# Changes to a minibinder against a DUF2591 domain-containing protein

The target is a DUF2591 domain-containing protein.

Target sequence: MNVADLSGLALDYWVARSLHDFVREIHFTDSGTVVSIRGNDRGRPWDGRFTPSTSWEAAAVVLERAQRLEVRERMRDGAVHCVADFAGGQRTVSAHGESLRVALLRAFVISQFGETVDELVRQPQSLFGTHSTPVGEQPSVGIENELPKPDGEIGDIKSAPR

Starting binder sequence: NEEERRERLERFFRFMRALFKLFHSEALEKLMERFMRRLMEAAGIEDDEEFEEGVDELFDEFFDEFEEIVSQ

Predicted complex (target, then binder):
Amino acid sequence: MNVADLSGLALDYWVARSLHDFVREIHFTDSGTVVSIRGNDRGRPWDGRFTPSTSWEAAAVVLERAQRLEVRERMRDGAVHCVADFAGGQRTVSAHGESLRVALLRAFVISQFGETVDELVRQPQSLFGTHSTPVGEQPSVGIENELPKPDGEIGDIKSAPR
Amino acid sequence: NEEERRERLERFFRFMRALFKLFHSEALEKLMERFMRRLMEAAGIEDDEEFEEGVDELFDEFFDEFEEIVSQ
């Protein structure tokens, strides 16, 4: 399959596959129509639906791994073209999509797998990252992992839910 | 539920940091200031379902506006 043609479920799947330092397991829920993952992003667990193709909240994990992102002007047919550098390299990649989010996700998959990927297999998968994490990419300064906590303004103690 | 609220806000905070690392403009700064005020107001919502819906709408609005800012 061409990465330039990935959308929906297939794009979500290959994005999950591209997050070698985060995603441990991939599952399919809602009768095989939704990607679900289990993983840990430098101490921050994620367990549940993972739909970056339709959600910036999920796509943010990809955005965090970008070191440079340039948005080119919209093409005549409305497509967005982006050019990006992702952590760990000098590999500049580019992709198109109907939105910046889709273009970014395709660029990320290209950066990890190249311009073609195998067809999606809708079976539960356990993934172990053989991909070494570049030292400079991990905010290995655990300070930042500790800083993103919301302050106690949200009621950090609301005694344990039952 | 408070833990879920905190985790969701942390994800958004990480998104904001990533966005400002990649883009820096006056328009984006102003969007952030408006959004943070609205987010603080939404944080006062007591009903969890109303909170979730309010935050969903707020995030969608933010994401649409940010895309316009960086795509122009």

None of these binders has been made or tested, so all structures and binding effects are predictions.

## Trial 1: Glu2Arg, Phe59Arg, Val70Leu

The model suggests that Glu2Arg, Phe59Arg and Val70Leu leave affinity lower than in the starting design, which remains the incumbent. In binder helix 3, Phe59 only grazes target Glu57, whereas Arg59 forms a salt bridge with it. Binder position 2 has no lasting contact either way, and position 70 stays peripheral. The binder shifts and its Phe66 leaves target Leu100, so the new charge pair may not repay the lost hydrophobic packing.

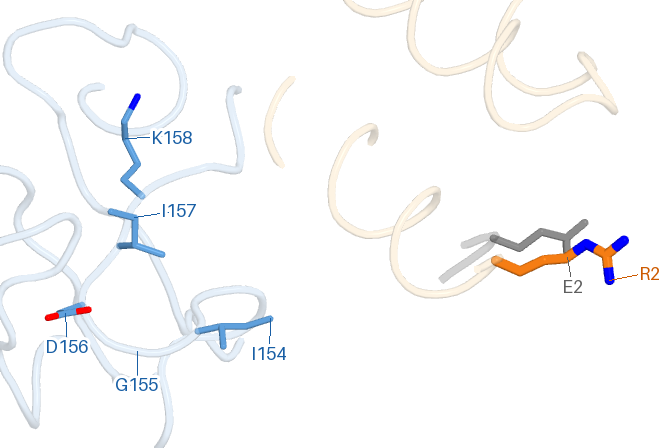
Glu2Arg, with the old side chain in gray, the new one in orange and target residues Ile154 to Lys158 in blue. These views use one predicted model apiece and draw its polar contacts as dashes; the text counts only contacts that most of the models share.

## Trial 2: Arg17Lys, Leu19Lys, Leu22Glu

For the variant with Arg17Lys, Leu19Lys and Leu22Glu, the predicted strength of binding shrinks. In binder helix 1, Leu22 lies against target Leu63 and the stretch from Ala66 to Leu69, while Glu22 holds none of these. Binder Lys19 trades leucine's packing on target Leu63 for a hydrogen bond to the Ala66 backbone, and position 17 stays out of contact. The binder docks differently, probably because charges suit this largely nonpolar patch poorly.

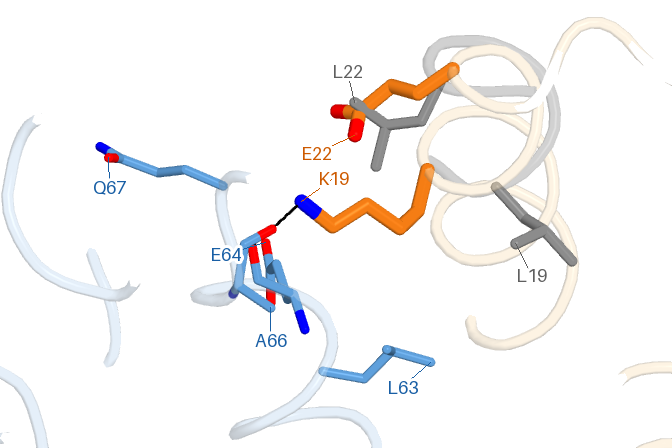
Leu22Glu and Leu19Lys near target Leu63, Glu64, Ala66 and Gln67, with the old binder overlaid on the new pose.

## Trial 3: Phe15His, Ser71Asn

The computed binding call for Phe15His with Ser71Asn is a loss. Phe15, in binder helix 1, spans target Trp56, Ala60 and Leu63. Histidine keeps Ala60 and hydrogen bonds to target Glu64, but gives up the larger hydrophobic partners. Binder Leu22 also slips off target Leu63, while position 71 remains marginal. A smaller, more polar ring appears a poor substitute here.

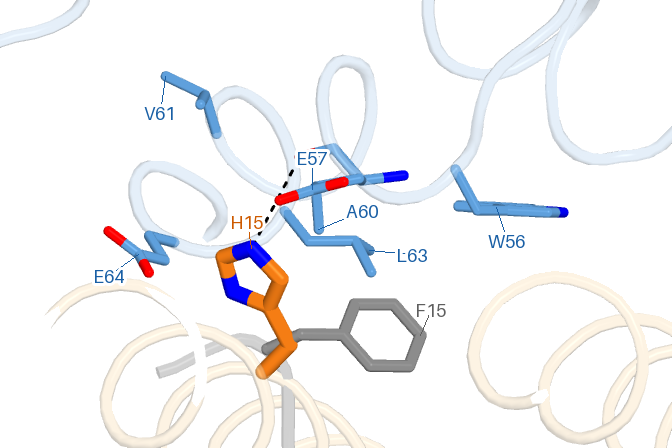
Phe15His among target Trp56, Ala60, Leu63 and Glu64.

## Trial 4: Arg14Met, Ala18Gly

With Arg14Met and Ala18Gly, the binder is expected to bind much less strongly. Its Arg14 forms salt bridges with target Asp41 and Glu64, and its Ala18, a helical turn away, rests on target Leu63 and Glu64. Neither replacement keeps a stable contact. Glycine may also loosen helix 1, but the effects of the two changes cannot be separated.

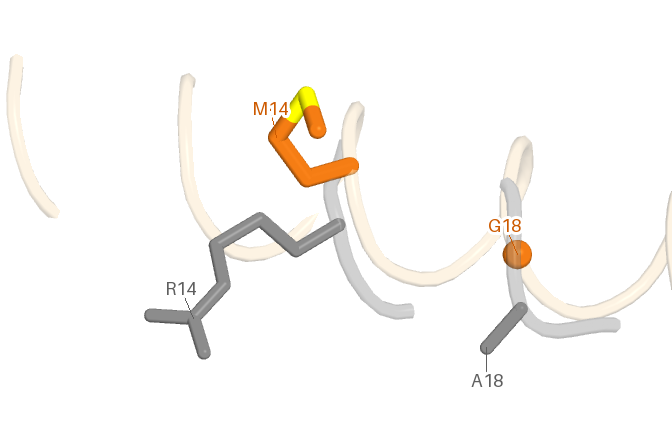
Arg14Met and Ala18Gly, with the old binder overlaid on the new pose and no target residue drawn.

## Trial 5: Phe15Met, Leu22Glu

Following Phe15Met and Leu22Glu, predicted binding is sharply reduced. The variant cannot be placed reliably on the target, so its contacts are unknown. In the incumbent, Phe15 and Leu22 together cover target Trp56, Ala60, Leu63 and Leu69. Removing the ring while adding a charge plausibly strips helix 1 of its main hydrophobic grip.

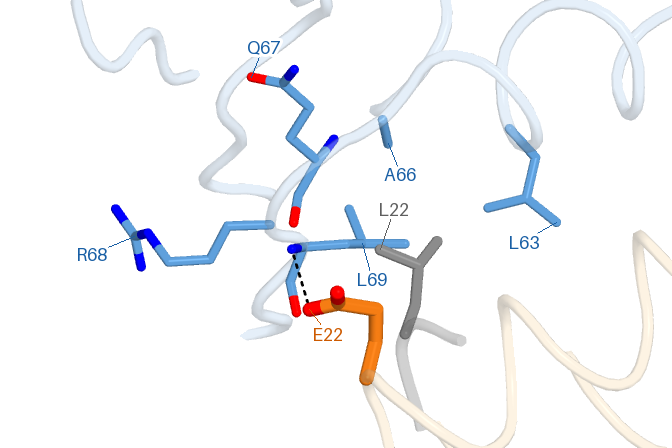
Leu22Glu with target Leu63 and Ala66 to Leu69.

## Trial 6: Arg14Glu, Phe23Pro

The model suggests that Arg14Glu and Phe23Pro leave affinity far lower than before. No trustworthy pose emerges, leaving only the old contacts to reason from. Glutamate reverses the charge that faces target Asp41 and Glu64. Proline removes the ring that meets target Leu69 and restricts the loop after binder helix 1. Either could contribute.

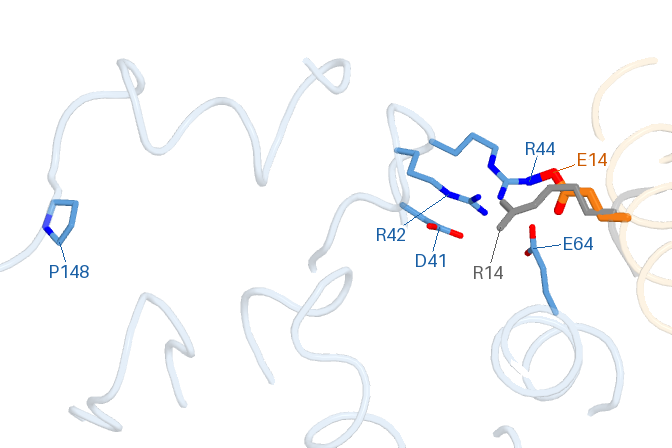
Arg14Glu with target Asp41, Arg42, Arg44 and Glu64.

## Trial 7: Arg14Asp, Leu19Tyr, Met40Tyr

For the variant with Arg14Asp, Leu19Tyr and Met40Tyr, predicted binding persists at about the same strength, and the changes are not kept. Binder Asp14 gives up the bridges to target Asp41 and Glu64 but pairs with target Arg44, previously an adjacent like charge. This mixed patch seems able to offer a partner to either sign.

Binder Tyr19 loses target Leu63, and position 40 stays off the interface. New hydrogen bonds from binder Glu67 to the backbone of target Leu100 and Arg101 may help compensate.

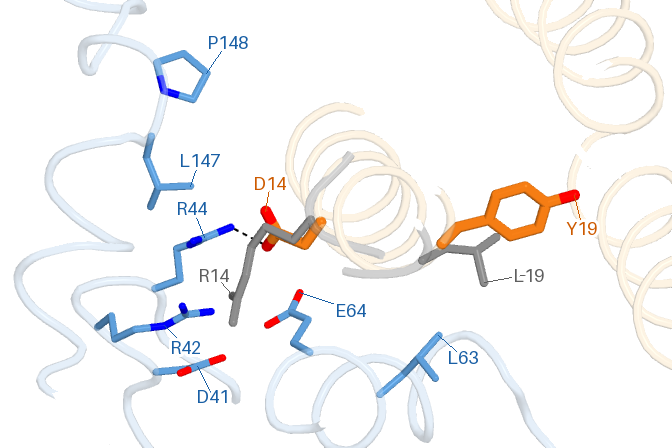
Arg14Asp and Leu19Tyr with target Asp41, Arg44, Leu63 and Glu64.

## Trial 8: Phe66Trp, Val70Ile

The computed binding call for Phe66Trp with Val70Ile is a gain, and this variant becomes the incumbent. Both changes lie in binder helix 3. Phe66 touches target Trp56 and Leu100, whereas Trp66 keeps only Leu100, and binder Ile70 merely brushes target Val71.

The benefit may come from the accompanying shift, which brings binder Phe59 against target Trp56 and binder Arg11 against target Glu57. That apparently outweighs losing the hydrogen bond from binder Glu67 to target Trp56 and moving binder Asp56 near the like-charged target Glu57. Neither change can take sole credit.

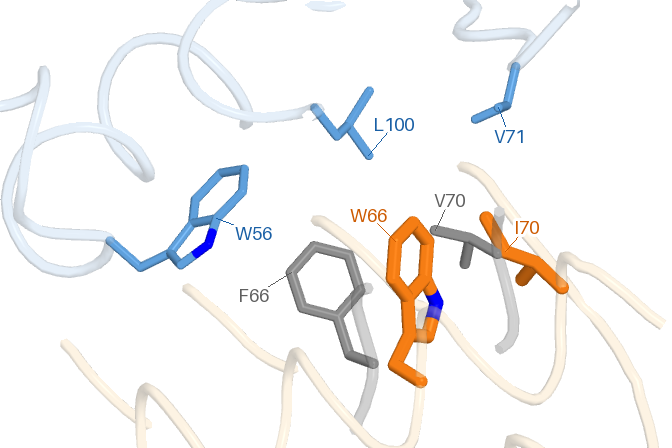
Phe66Trp and Val70Ile with target Trp56, Val71 and Leu100.

## Trial 9: Phe15Leu, Leu22Gln, Phe59Met

Given Phe15Leu, Leu22Gln and Phe59Met, the new incumbent is predicted to bind much less strongly. Binder Leu15 reaches only target Ala60, and Met59 only target Glu57, so both positions let go of target Trp56. Binder Gln22 hydrogen bonds to the backbone of target Ala66 and Leu69 but loses most of leucine's packing. The polar bonds seem insufficient to replace so much nonpolar contact.

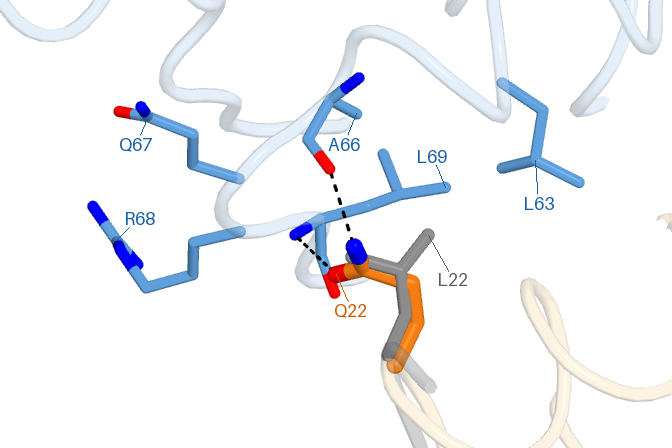
Leu22Gln with target Leu63 and Ala66 to Leu69.

## Trial 10: His24Pro, Phe59Ile

Following His24Pro and Phe59Ile, modelled binding is greatly reduced. Binder Phe59 lies against target Trp56 and Glu57, while the shorter, branched isoleucine scarcely reaches Glu57. Binder Phe63 also parts from target Leu100, suggesting that the ring helps seat helix 3. Binder loop position 24 has no lasting contact in either form, although proline could affect the fold.

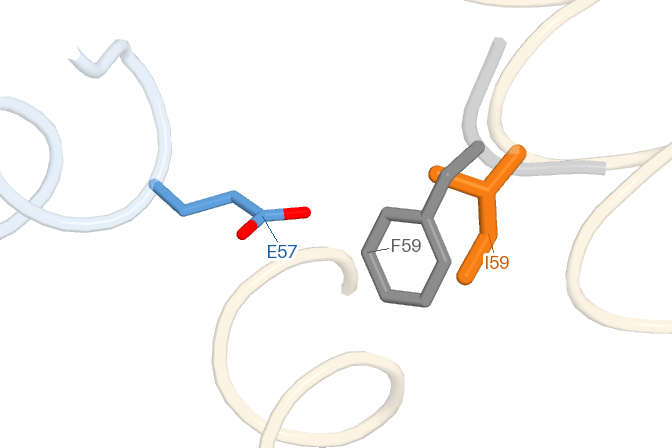
Phe59Ile near target Glu57, with the old binder overlaid on the new pose.

## Trial 11: Glu7Ala, Phe59Ile

The model suggests that Glu7Ala and Phe59Ile leave affinity far below the incumbent's. Binder position 7 is off the interface before and after, and Ile59 makes no stable contact. Binder Phe63 again loses target Leu100, though Trp66 and Glu67 pick up target Trp56. Two large losses with different companion changes point to Phe59Ile as the likely cause.

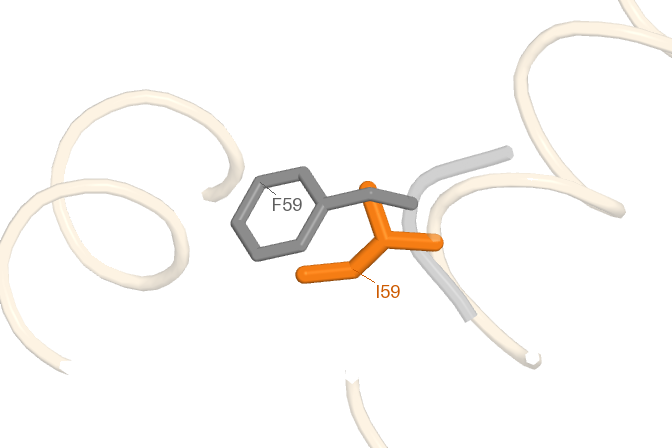
Phe59Ile, with the old binder overlaid on the new pose and no target residue drawn.

## Trial 12: Arg14Gln, Lys21Arg, Trp66Leu

For the variant with Arg14Gln, Lys21Arg and Trp66Leu, predicted binding strength shrinks sharply. In the binder, neutral Gln14 cannot form salt bridges with target Asp41 and Glu64, Leu66 no longer reaches target Leu100, and Phe59 comes away from target Trp56 and Glu57. Binder Arg21 does hydrogen bond to the backbone of target Glu64 and Ala66, which Lys21 only skims, but the losses along both helices probably dominate.

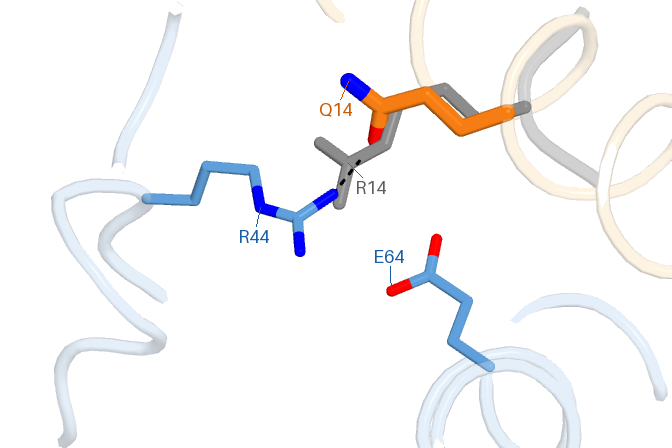
Arg14Gln near target Arg44 and Glu64, with the old binder overlaid on the new pose.

## Trial 13: Phe23Met, Phe59His

The computed binding call for Phe23Met with Phe59His is a large loss. Binder Met23 drops target Leu69, and His59 keeps target Glu57 but not Trp56. As the pose moves, binder Glu68 gains a salt bridge to target Arg74, while binder Glu10 loses its bridge to target Arg44. Histidine may be too small and polar for position 59, though the loop change could matter as much.

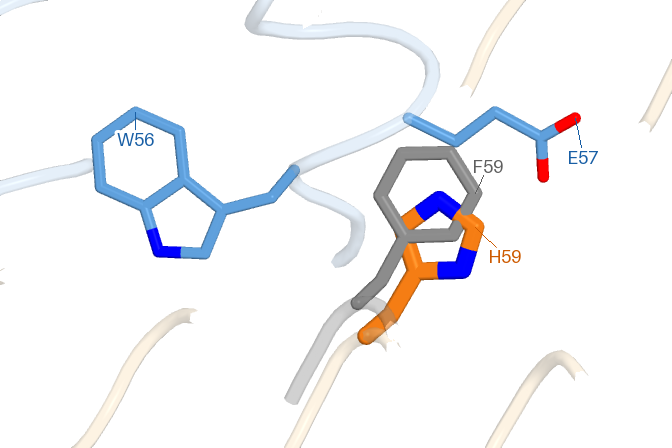
Phe59His with target Trp56 and Glu57.

## Trial 14: Leu19Ile, Phe23Ile, Phe59Trp

With Leu19Ile, Phe23Ile and Phe59Trp, the binder is expected to bind less strongly. Its Ile19 retains target Leu63, and its Trp59 keeps target Trp56 and Glu57 while adding Ala60. However, binder Ile23 and Leu22 both lack contact with target Leu69, and binder Phe15 leaves target Trp56. Extra packing along helix 3 seems to come at the expense of helix 1.

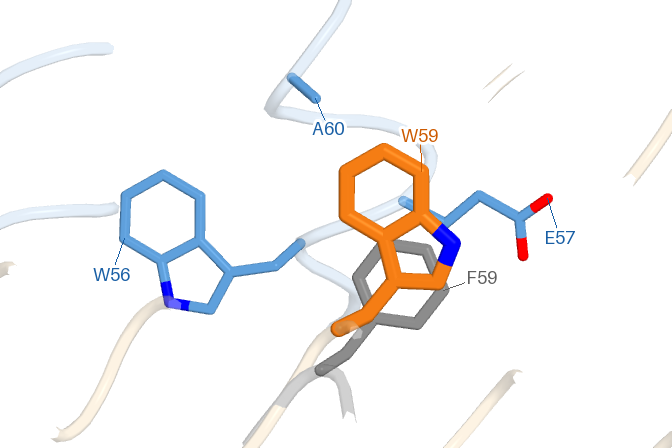
Phe59Trp with target Trp56, Glu57 and Ala60.

## Trial 15: Phe23Leu, Glu67Arg

Following Phe23Leu and Glu67Arg, predicted binding falls steeply. The variant's placement is too uncertain to read contacts from. In the incumbent, Glu67 on helix 3 forms a salt bridge with target Arg74, so an arginine there could turn attraction into repulsion. Leucine also removes the binder's loop ring that rests on target Leu69.

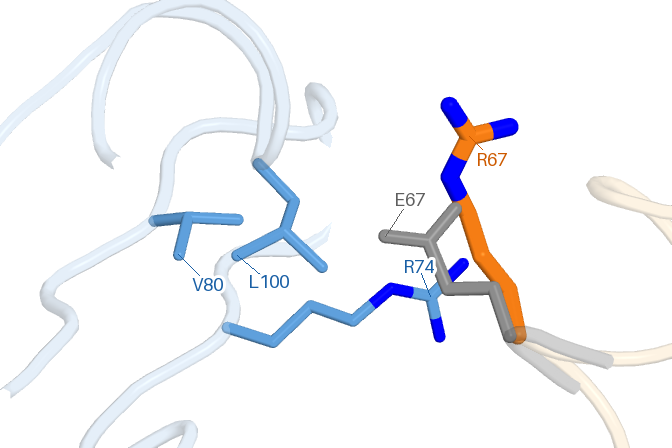
Glu67Arg with target Arg74, Val80 and Leu100, with the variant overlaid on the earlier design's pose.

## Trial 16: Glu10Tyr, Leu19Tyr, Glu68Arg

The model suggests that Glu10Tyr, Leu19Tyr and Glu68Arg leave affinity much lower than before. In binder helix 1, Tyr10 touches target Arg44 but cannot reproduce glutamate's salt bridge, Tyr19 loses target Leu63, and Arg11 separates from target Glu57. Binder position 68 makes no lasting contact either way. Since Leu19Tyr is tolerated in trial 7, albeit among other changes, the lost charge pairs are the likelier explanation.

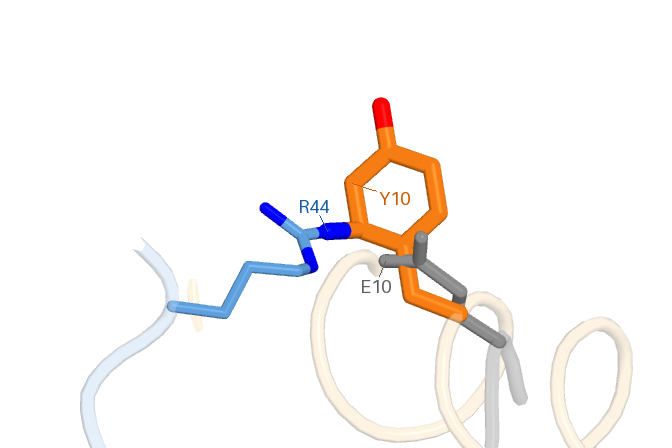
Glu10Tyr with target Arg44.

## Trial 17: Ala18Leu, Leu19Asn

For the variant with Ala18Leu and Leu19Asn, computed binding strength drops greatly. Both binder positions lose target Leu63, though Leu18 still meets target Glu64. Binder Phe15 also leaves target Trp56, and Leu22 leaves target Ala66. The bulkier residue at 18 may push helix 1 out of place, while polar asparagine offers little to a leucine surface.

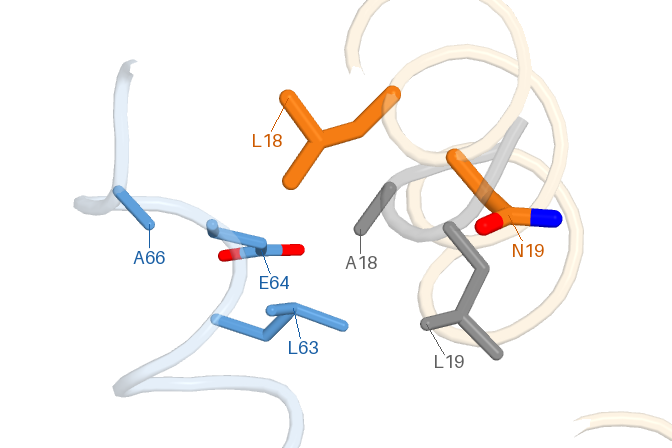
Ala18Leu and Leu19Asn with target Leu63, Glu64 and Ala66.

## Trial 18: Lys21Arg, Leu28Met, Asp64Ser

The computed binding call for Lys21Arg, Leu28Met and Asp64Ser is a gain, and all three are kept. Near the end of binder helix 1, Lys21 hardly meets the target, whereas Arg21 hydrogen bonds to the backbone of target Leu63, Glu64 and Ala66. Arginine's broad guanidinium group is well suited to neighboring carbonyls.

Binder positions 28 and 64 have no stable target contact before or after, so Arg21 is the most direct explanation. It is never tried alone, however, and it does not rescue trial 12. The shifted pose also relieves the like-charge approach of binder Asp56 to target Glu57.

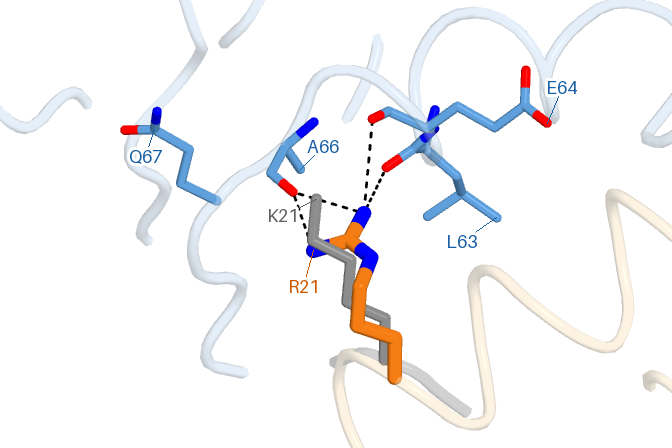
Lys21Arg near target Leu63, Glu64, Ala66 and Gln67, with the old binder overlaid on the new pose.

## The resulting design

The best design comes from trial 18 and carries Lys21Arg, Leu28Met, Asp64Ser, Phe66Trp and Val70Ile. It is predicted to bind far better than the start, with a confidently modelled interface.

Final binder sequence: NEEERRERLERFFRFMRALFRLFHSEAMEKLMERFMRRLMEAAGIEDDEEFEEGVDELFDEFFSEWEEIISQ

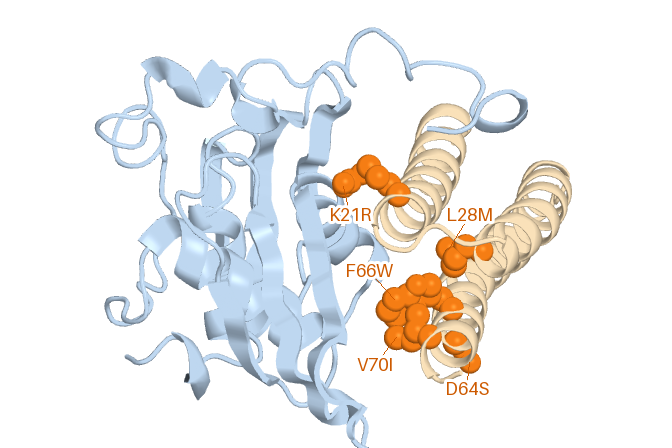
The whole final complex, with the target in pale blue, the binder in pale orange and side chains that differ from the start as orange spheres.

## What this target wants from a binder

The predictions favor a hydrophobic face, built from binder helices 1 and 3, over target Trp56, Ala60, Leu63, Leu69 and Leu100. On the binder, that means phenylalanine at 15, 23 and 59, a small alanine at 18 and leucine at 22. Binder Phe63, never varied, and Trp66 cover target Leu100. Binder Leu19 adds packing but appears less essential.

Around that face, they favor complementary charges: binder Glu10 with target Arg44, binder Arg8 and Arg11 with target Glu57, and binder Glu67 with target Arg74. Binder Arg21 supplies hydrogen bonds to the target backbone. Binder position 14 seems to need a salt bridge, either from arginine to target Asp41 and Glu64 or, in one combination, from aspartate to target Arg44. Variants with methionine, glutamine or glutamate there all fare much worse.

The predictions disfavor polar or charged residues at binder position 22, glycine or leucine at 18, replacing the phenylalanines at 15, 23 or 59, and removing the acids at 10 or 67. Because every trial combines changes, these preferences are inferences. The recurring pattern is that a new hydrogen bond or salt bridge seldom improves predicted binding when it costs hydrophobic packing.